# Designing a minibinder against a cupin type-2 domain

The target is a cupin type-2 domain-containing protein from Dikarya.

Target sequence: MAAPVSLPDVIASITSHWSPHLVATINNHHVKVAKIDGAFIWHAHENSDEVFYLISGKLTMEMEGGAVEVEARAEIRNVLMKPGDMFTVPKGVRHRPVAEDAVIMMIEREDTVNTGDQVDSERTRVVKDAR

Starting binder sequence: QDKWKPSLTKSPVELLAIAREAKKSGELEELAREMFRIATEKGNGGARYFARLSAALMPKDDPLAQEIRRRLQ

Predicted complex (target, then binder):
């Protein structure tokens, strides 16, 4: 018989930044939490959306932008998140989380790898089961 | 060989700069082909984006650029 997972307890147990901890599953999706600080890498999840929920700290989601096909123009679009904000990164869209001492929750497909399309990245992490 | 694949963790602005440098050095078509191949083989958002940037710097009637725009929208 399963017991509730205490997010405060899981978060307190996290000792490494960018280390996803599995806290729940629902159908073919995972709910994960992580402590994050600094900038991640630019990446995309080609076939699945990814939801971010900011529990604490500051998070800027840098998103690809610009009129690429028409003007060969590339730019970074910043999505500023406050604690309590939820934001969906659409499938196929390149993004880079940039955090200041943040705690996030992610909701994503069970087969999601944190580095997405960057398959050989040194930033890839094995998910820790914290249920 | 994947000459530009390691660039795929870079920002959109950096990717555009790399594409412009490749154009100056006569390598833009090679870059575009590499990114197109990567994007179509495994589904790669970075490669799709980089291929589209590269195609935008090619002549509008270039057959590869047209195929990239058609296939990687």

All structures and binding effects here are model predictions, and experiments might show otherwise.

## Round 1

What happens with isoleucine in place of Val13 and phenylalanine in place of Leu16, both in the binder's second helix?

Predicted binding is essentially unchanged, so the starting design remains the parent, the design on which new swaps are made. Ile13 packs against the target's Ala74, Glu75 and Ile76, whereas valine only grazes that stretch. Phe16 meets the target's Ala72 and Ala74, as leucine does. Elsewhere, binder Tyr49 reaches Ala74, but binder Thr9 loses its backbone hydrogen bond with the target's Trp42, and binder Asn44 stops packing on Asp117. These changes may offset one another.

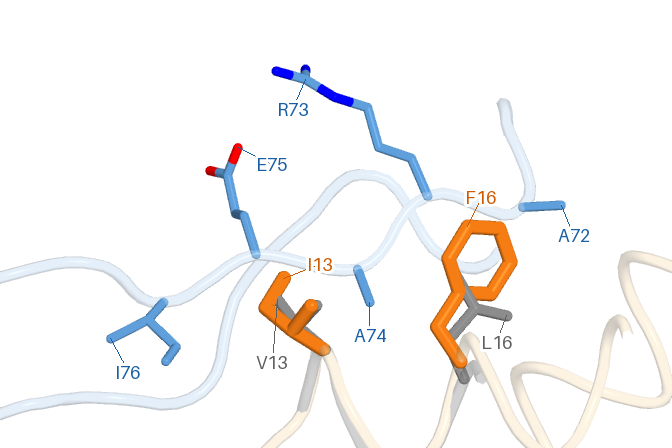
Isoleucine in place of Val13 and phenylalanine in place of Leu16 near target residues Ala72 to Ile76, with old side chains gray, new ones orange and the target's blue. Dashes in these pictures mark polar contacts in a single prediction; a bond that most other predictions lack is treated as absent in the text.

## Round 2

How does the binder fare with glutamate in place of Pro12, in helix 2, and serine in place of Gly46, in helix 4?

The pair brings a large predicted loss and is dropped. The model cannot place this variant reliably. In the parent, Pro12 nestles against the target's Trp42, Glu64, Glu75 and Ile76, and the backbone of Gly46 hydrogen-bonds to the target's Asp117. A new negative charge could be repelled by those glutamates, or serine could crowd the backbone bond.

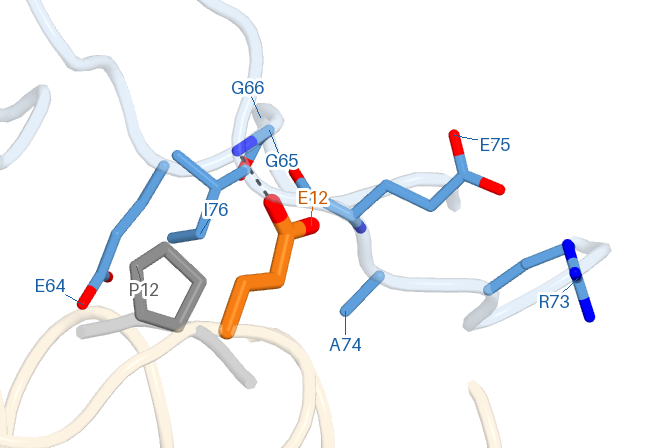
Glutamate in place of Pro12, with target residues including Glu64, Glu75 and Ile76.

## Round 3

What does phenylalanine in place of Tyr49 do in the binder's fourth helix?

Predicted binding is stronger, and this variant becomes the parent. Tyrosine packs on the target's Glu64, Val68 and Arg94 and hydrogen-bonds to the backbone of Gly65. Phenylalanine gives up that bond and settles against Glu64 and Ala74. Binder Leu8 also gains a backbone hydrogen bond to the target's Gln118, and binder Leu16 reaches Arg73. Burying a hydroxyl costs its interactions with water, so a plain ring may fit here more cheaply.

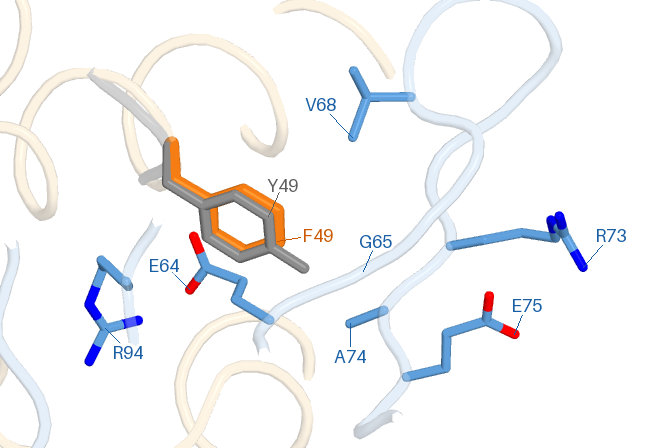
Phenylalanine in place of Tyr49, with target residues including Glu64, Gly65, Val68 and Ala74.

## Round 4

Does arginine in place of Lys10, in the loop after the binder's first helix, make a difference?

The variant ranks about level with the parent, so lysine stays. Both residues hydrogen-bond to the target's Arg94 through the backbone, and both are long and positively charged, which probably leaves little to distinguish them.

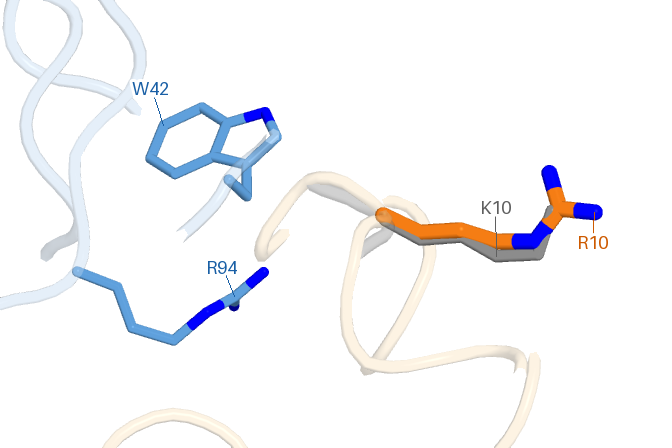
Arginine in place of Lys10, beside the target's Trp42 and Arg94.

## Round 5

What follows from serine in place of Thr9, in the binder's first helix, together with valine in place of Thr40, in its third?

The result is a predicted gain, and both swaps pass into the new parent. Thr9 packs on the target's Ile41 and Gln118. The smaller serine leaves Ile41 but stays against Gln118 and adds a backbone hydrogen bond to it. Binder Ala56 now touches the target's Glu71, while binder Leu8 loses its backbone bond to Arg94. Position 40 has no lasting target contact with either residue, though valine might affect the binder's own fold. Neither swap can be credited separately.

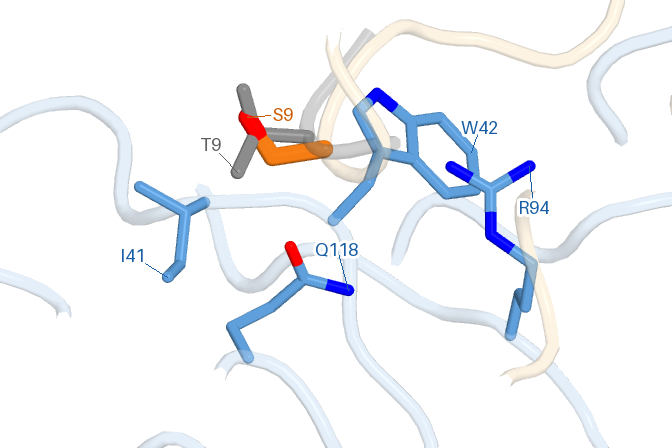
Serine in place of Thr9, near the target's Ile41, Trp42, Arg94 and Gln118.

## Round 6

Suppose the binder has threonine in place of Leu8, in helix 1, and tryptophan in place of Ser11, in the following loop. How does it compare?

It ranks far worse and is set aside. No dependable bound structure emerges. In the parent, the backbone of Leu8 bonds to the target's Gln118, and Ser11 lies against the target's Trp42. A bulky indole may not fit where serine does, though threonine, which favors helices less than leucine, could also contribute.

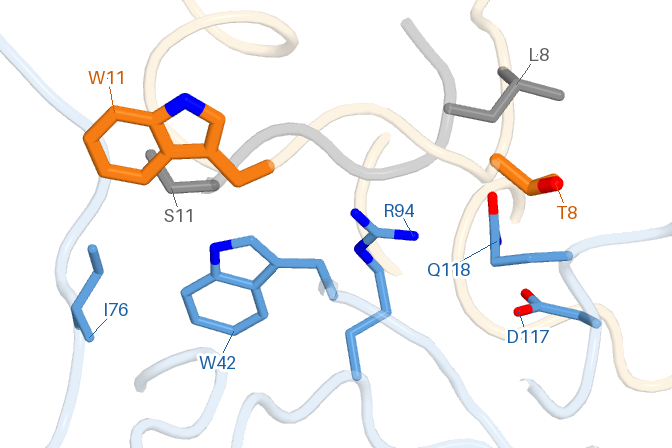
Tryptophan in place of Ser11 and threonine in place of Leu8, with target residues including Trp42 and Gln118.

## Round 7

What is the effect of isoleucine in place of Leu8 and tyrosine in place of Arg48, in the binder's first and fourth helices?

Predicted binding is much weaker, and neither swap is kept. The binder's placement becomes uncertain. The parent's Arg48 forms a salt bridge with the target's Glu46 and a hydrogen bond to the backbone of Gly92, and neutral tyrosine cannot supply that salt bridge. Isoleucine, branched close to the backbone, might also disturb position 8's bond to Gln118.

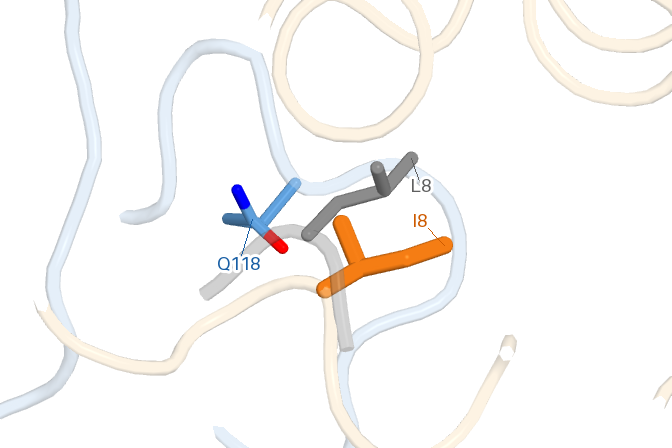
Isoleucine in place of Leu8, next to the target's Gln118.

## Round 8

And with tryptophan in place of Leu15, in the binder's second helix, plus histidine in place of Arg48?

This pair is computed to be strongly unfavorable, leaving the parent unchanged. The model finds no trustworthy way to seat it. Histidine is shorter than arginine and mostly uncharged, so it is unlikely to preserve the links to the target's Glu46 and Gly92. Leu15 only brushes the target's Arg94, but tryptophan could crowd that spot or the binder's own helices. Either swap could be responsible.

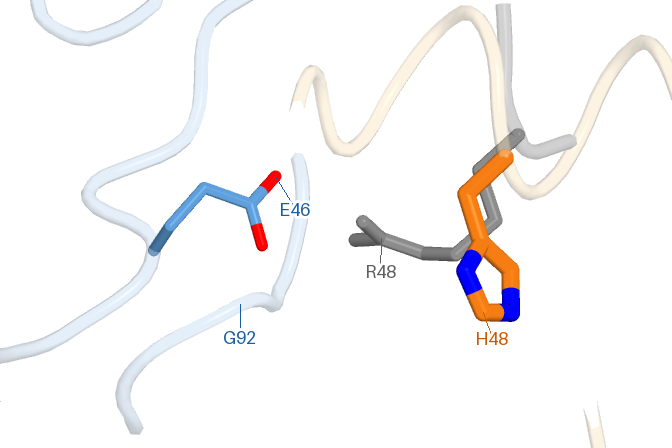
Histidine in place of Arg48, laid onto the parent's pose near the target's Glu46 and Gly92.

## Round 9

How does histidine in place of Ser9 perform in the binder's first helix?

It ranks worse, so serine remains. Both residues pack on the target's Gln118 and hydrogen-bond to it through the backbone, so the contacts do not explain the difference. The position may simply suit a small side chain.

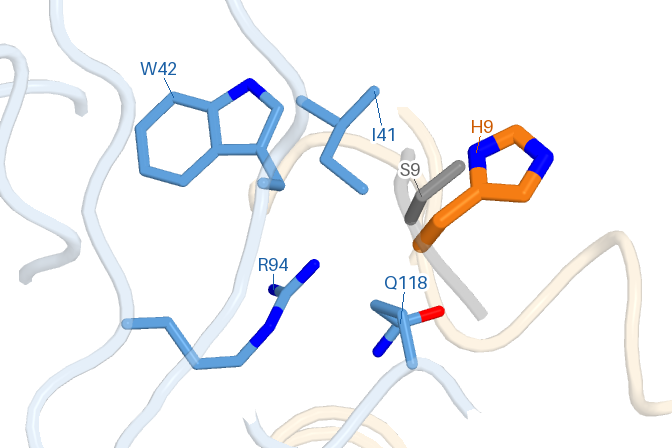
Histidine in place of Ser9, near the target's Ile41, Trp42, Arg94 and Gln118.

## Round 10

What comes of arginine in place of Leu57, in the binder's fourth helix?

A large predicted loss follows, and leucine is retained. Leu57 rests on the target's Ala72, while the arginine variant has no reliable bound arrangement. An alanine methyl group offers nothing to compensate a charge, which suggests that this spot wants a nonpolar partner.

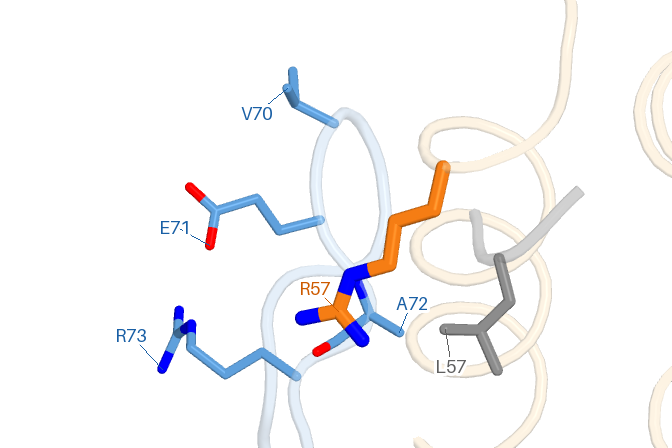
Arginine in place of Leu57, laid onto the parent's pose beside target residues Val70 to Arg73.

## Round 11

Does methionine in place of Arg69, in the binder's fifth helix, matter?

Predicted binding is far weaker, and the swap is discarded. Both side chains make only glancing contact with the target's Glu69. Binder Ala56 leaves Glu71, while binder Leu8 regains its bond to Arg94 and binder Ser9 picks up Ile41 and a backbone bond with Trp42. Losing a positive charge near an acidic loop may hurt, but the contacts do not account for so large an effect.

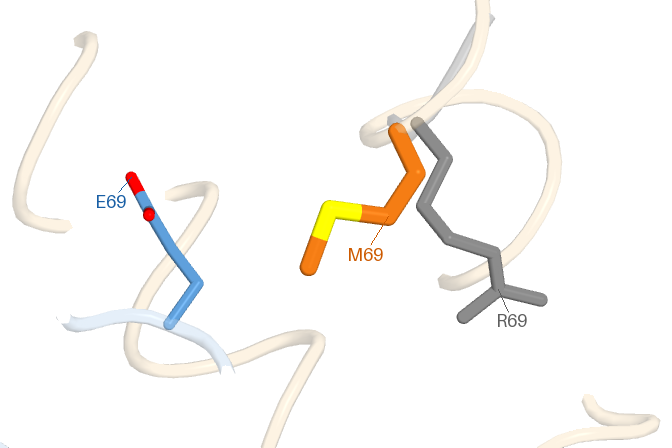
Methionine in place of Arg69, near the target's Glu69.

## Round 12

What does the present parent make of tyrosine in place of Phe49?

Restoring tyrosine is computed to be very unfavorable, so phenylalanine stays. In this parent, Phe49 packs on the target's Glu64, Val68 and Ala74, whereas tyrosine keeps only Glu64. Binder Leu53 also loses the target's Ala72, and binder Ala56 shifts from Glu71 to Glu69. The hydroxyl seems to unseat helix 4, in keeping with round 3.

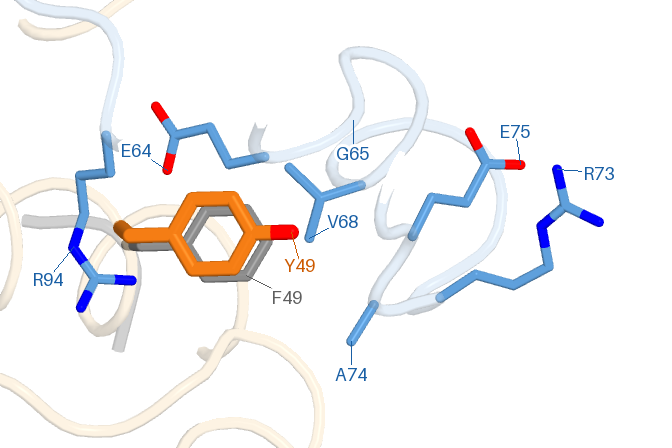
Tyrosine in place of Phe49, with target residues including Glu64, Val68 and Ala74.

## Round 13

How does the design respond to phenylalanine in place of Arg20, in the binder's second helix?

It ranks much worse, and arginine is kept. The variant cannot be positioned with confidence. Arg20 hardly meets the target, just skimming Ala72, so direct contacts explain little. Its charge may complement the nearby glutamates, or a rigid ring may fit poorly at this edge.

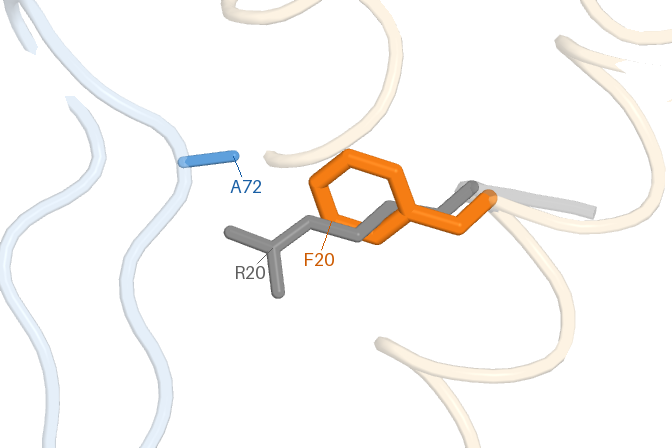
Phenylalanine in place of Arg20, laid onto the parent's pose near the target's Ala72.

## Round 14

What about isoleucine in place of the binder's loop residue Lys10?

This swap gives a predicted loss and is not carried forward. The backbone bond to the target's Arg94 survives, and the surrounding contacts shift as in round 11, with gains for binder Leu8 and Ser9 and with Ala56 leaving the target's Glu71. Since arginine is tolerated here, the loop may prefer a flexible, positively charged side chain to a branched, nonpolar one.

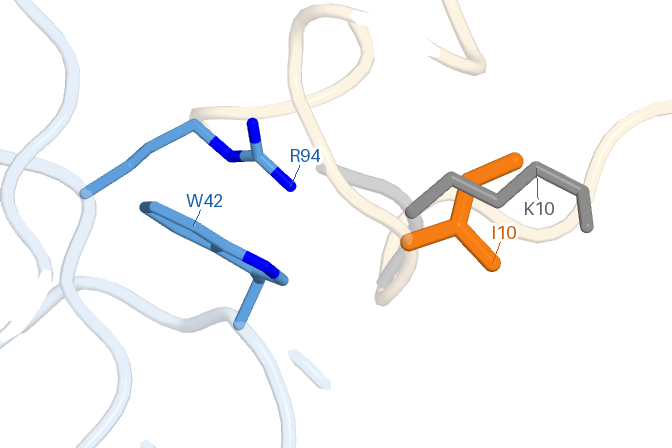
Isoleucine in place of Lys10, beside the target's Trp42 and Arg94.

## Round 15

Where does methionine in place of Phe49 leave the binder?

Predicted binding is considerably weaker, and the parent stands. Methionine holds the target's Glu64 but loses Val68 and Ala74, while binder Leu53 and Ala56 come away from Ala72 and Glu71. There are gains too: binder Leu8 bonds to Arg94, Pro12 packs on Ala74, and Arg52 forms a salt bridge with the target's Glu69. Taken with the tyrosine results, this suggests that the site needs both the flat shape and the nonpolar character of a phenyl ring.

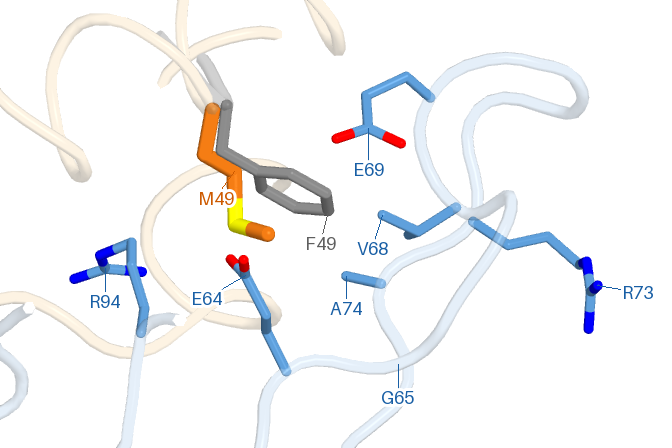
Methionine in place of Phe49, with target residues including Glu64, Val68, Glu69 and Ala74.

## Round 16

What does phenylalanine in place of Leu16 do by itself in the binder's second helix?

The swap brings a large predicted loss, so leucine stays. Leu16 lies along the target's Ala72, Arg73 and Ala74, and the ring misses Arg73. Binder Ala56 moves from the target's Glu71 to Glu69, with which binder Arg52 forms a salt bridge. The same swap is part of a neutral pair in round 1, where Ile13 accompanies it and the parent has no Arg73 contact to lose. Its cost therefore seems to depend on its surroundings.

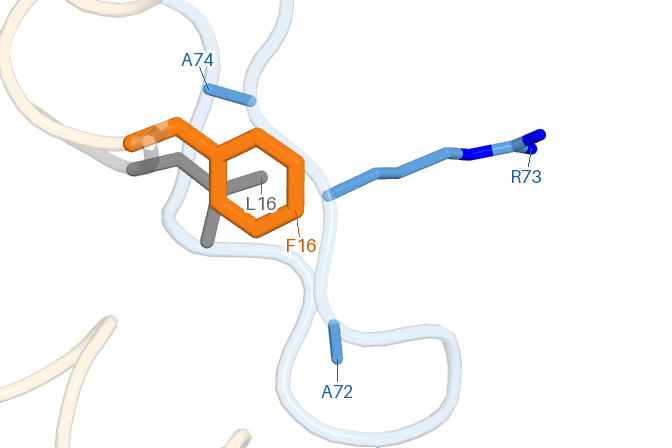
Phenylalanine in place of Leu16, against the target's Ala72, Arg73 and Ala74.

## Round 17

What results from phenylalanine in place of Gly45, at the start of the binder's fourth helix?

Predicted binding is stronger, and the swap is kept. Glycine offers only backbone hydrogen bonds, to the target's Glu46 and Asp117. Phenylalanine keeps the Asp117 bond and packs against Ala44, Glu46, Gly92, Arg94 and Asp117. Binder Arg48 loses its salt bridge to Glu46 and its bond to Gly92. The ring apparently fills space that glycine leaves empty, and packing against the carbon portions of these residues seems to outweigh the lost polar links.

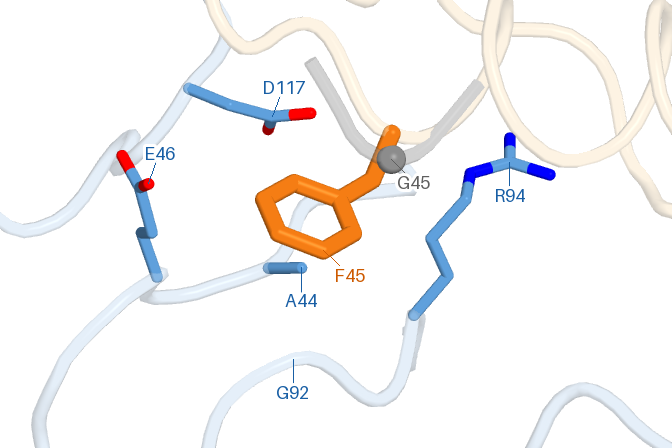
Phenylalanine in place of Gly45, among the target's Ala44, Glu46, Gly92, Arg94 and Asp117.

## What this target wants

The round 17 design is the best overall. It carries Ser9, Val40, Phe45 and Phe49, ranks far better than the starting binder, and has a confidently predicted interface.

Final binder sequence: QDKWKPSLSKSPVELLAIAREAKKSGELEELAREMFRIAVEKGNFGARFFARLSAALMPKDDPLAQEIRRRLQ

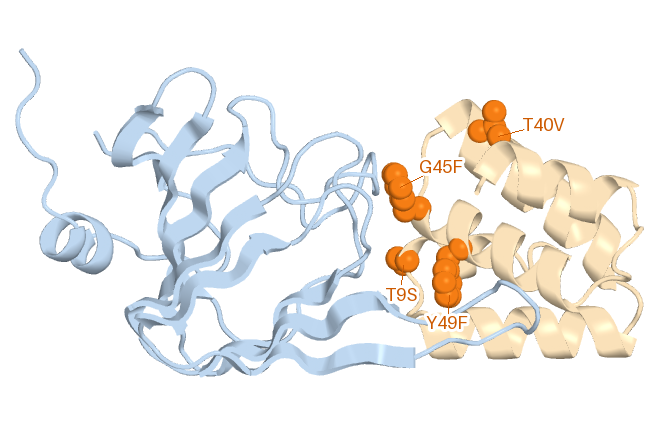
The final complex, with the target pale blue, the binder pale orange and the side chains that differ from the start as orange spheres.

The predictions favor nonpolar packing against this target, even though many of its interface residues are charged. On the binder's fourth helix, they favor phenylalanine at 45, between the target loops bearing Glu46, Arg94 and Asp117, and phenylalanine at 49, against Glu64 and Ala74. Binder Leu16, Leu53, Ala56 and Leu57 cover the target's loop around Ala72, with Arg52 and Leu53 resting on Val68.

Nearer the binder's N-terminus, the favored arrangement has Pro12 against the target's Trp42, Glu64 and Ile76, Val13 on Ile76, and small serines at 9 and 11, against Gln118 and Trp42. The backbones of binder residues 8 and 10 bond to the target's Gln118 and Arg94, and lysine or arginine suits position 10.

In the binder, the predictions argue against tyrosine or methionine at 49, arginine at 57, histidine at 9, isoleucine at 10 and phenylalanine alone at 16. They also disfavor phenylalanine at 20 and methionine at 69, although the arginines there scarcely reach the target. Swaps at 8, 11, 12, 15, 46 and 48 are tested only in pairs, so those predicted losses call for caution without showing which residue matters.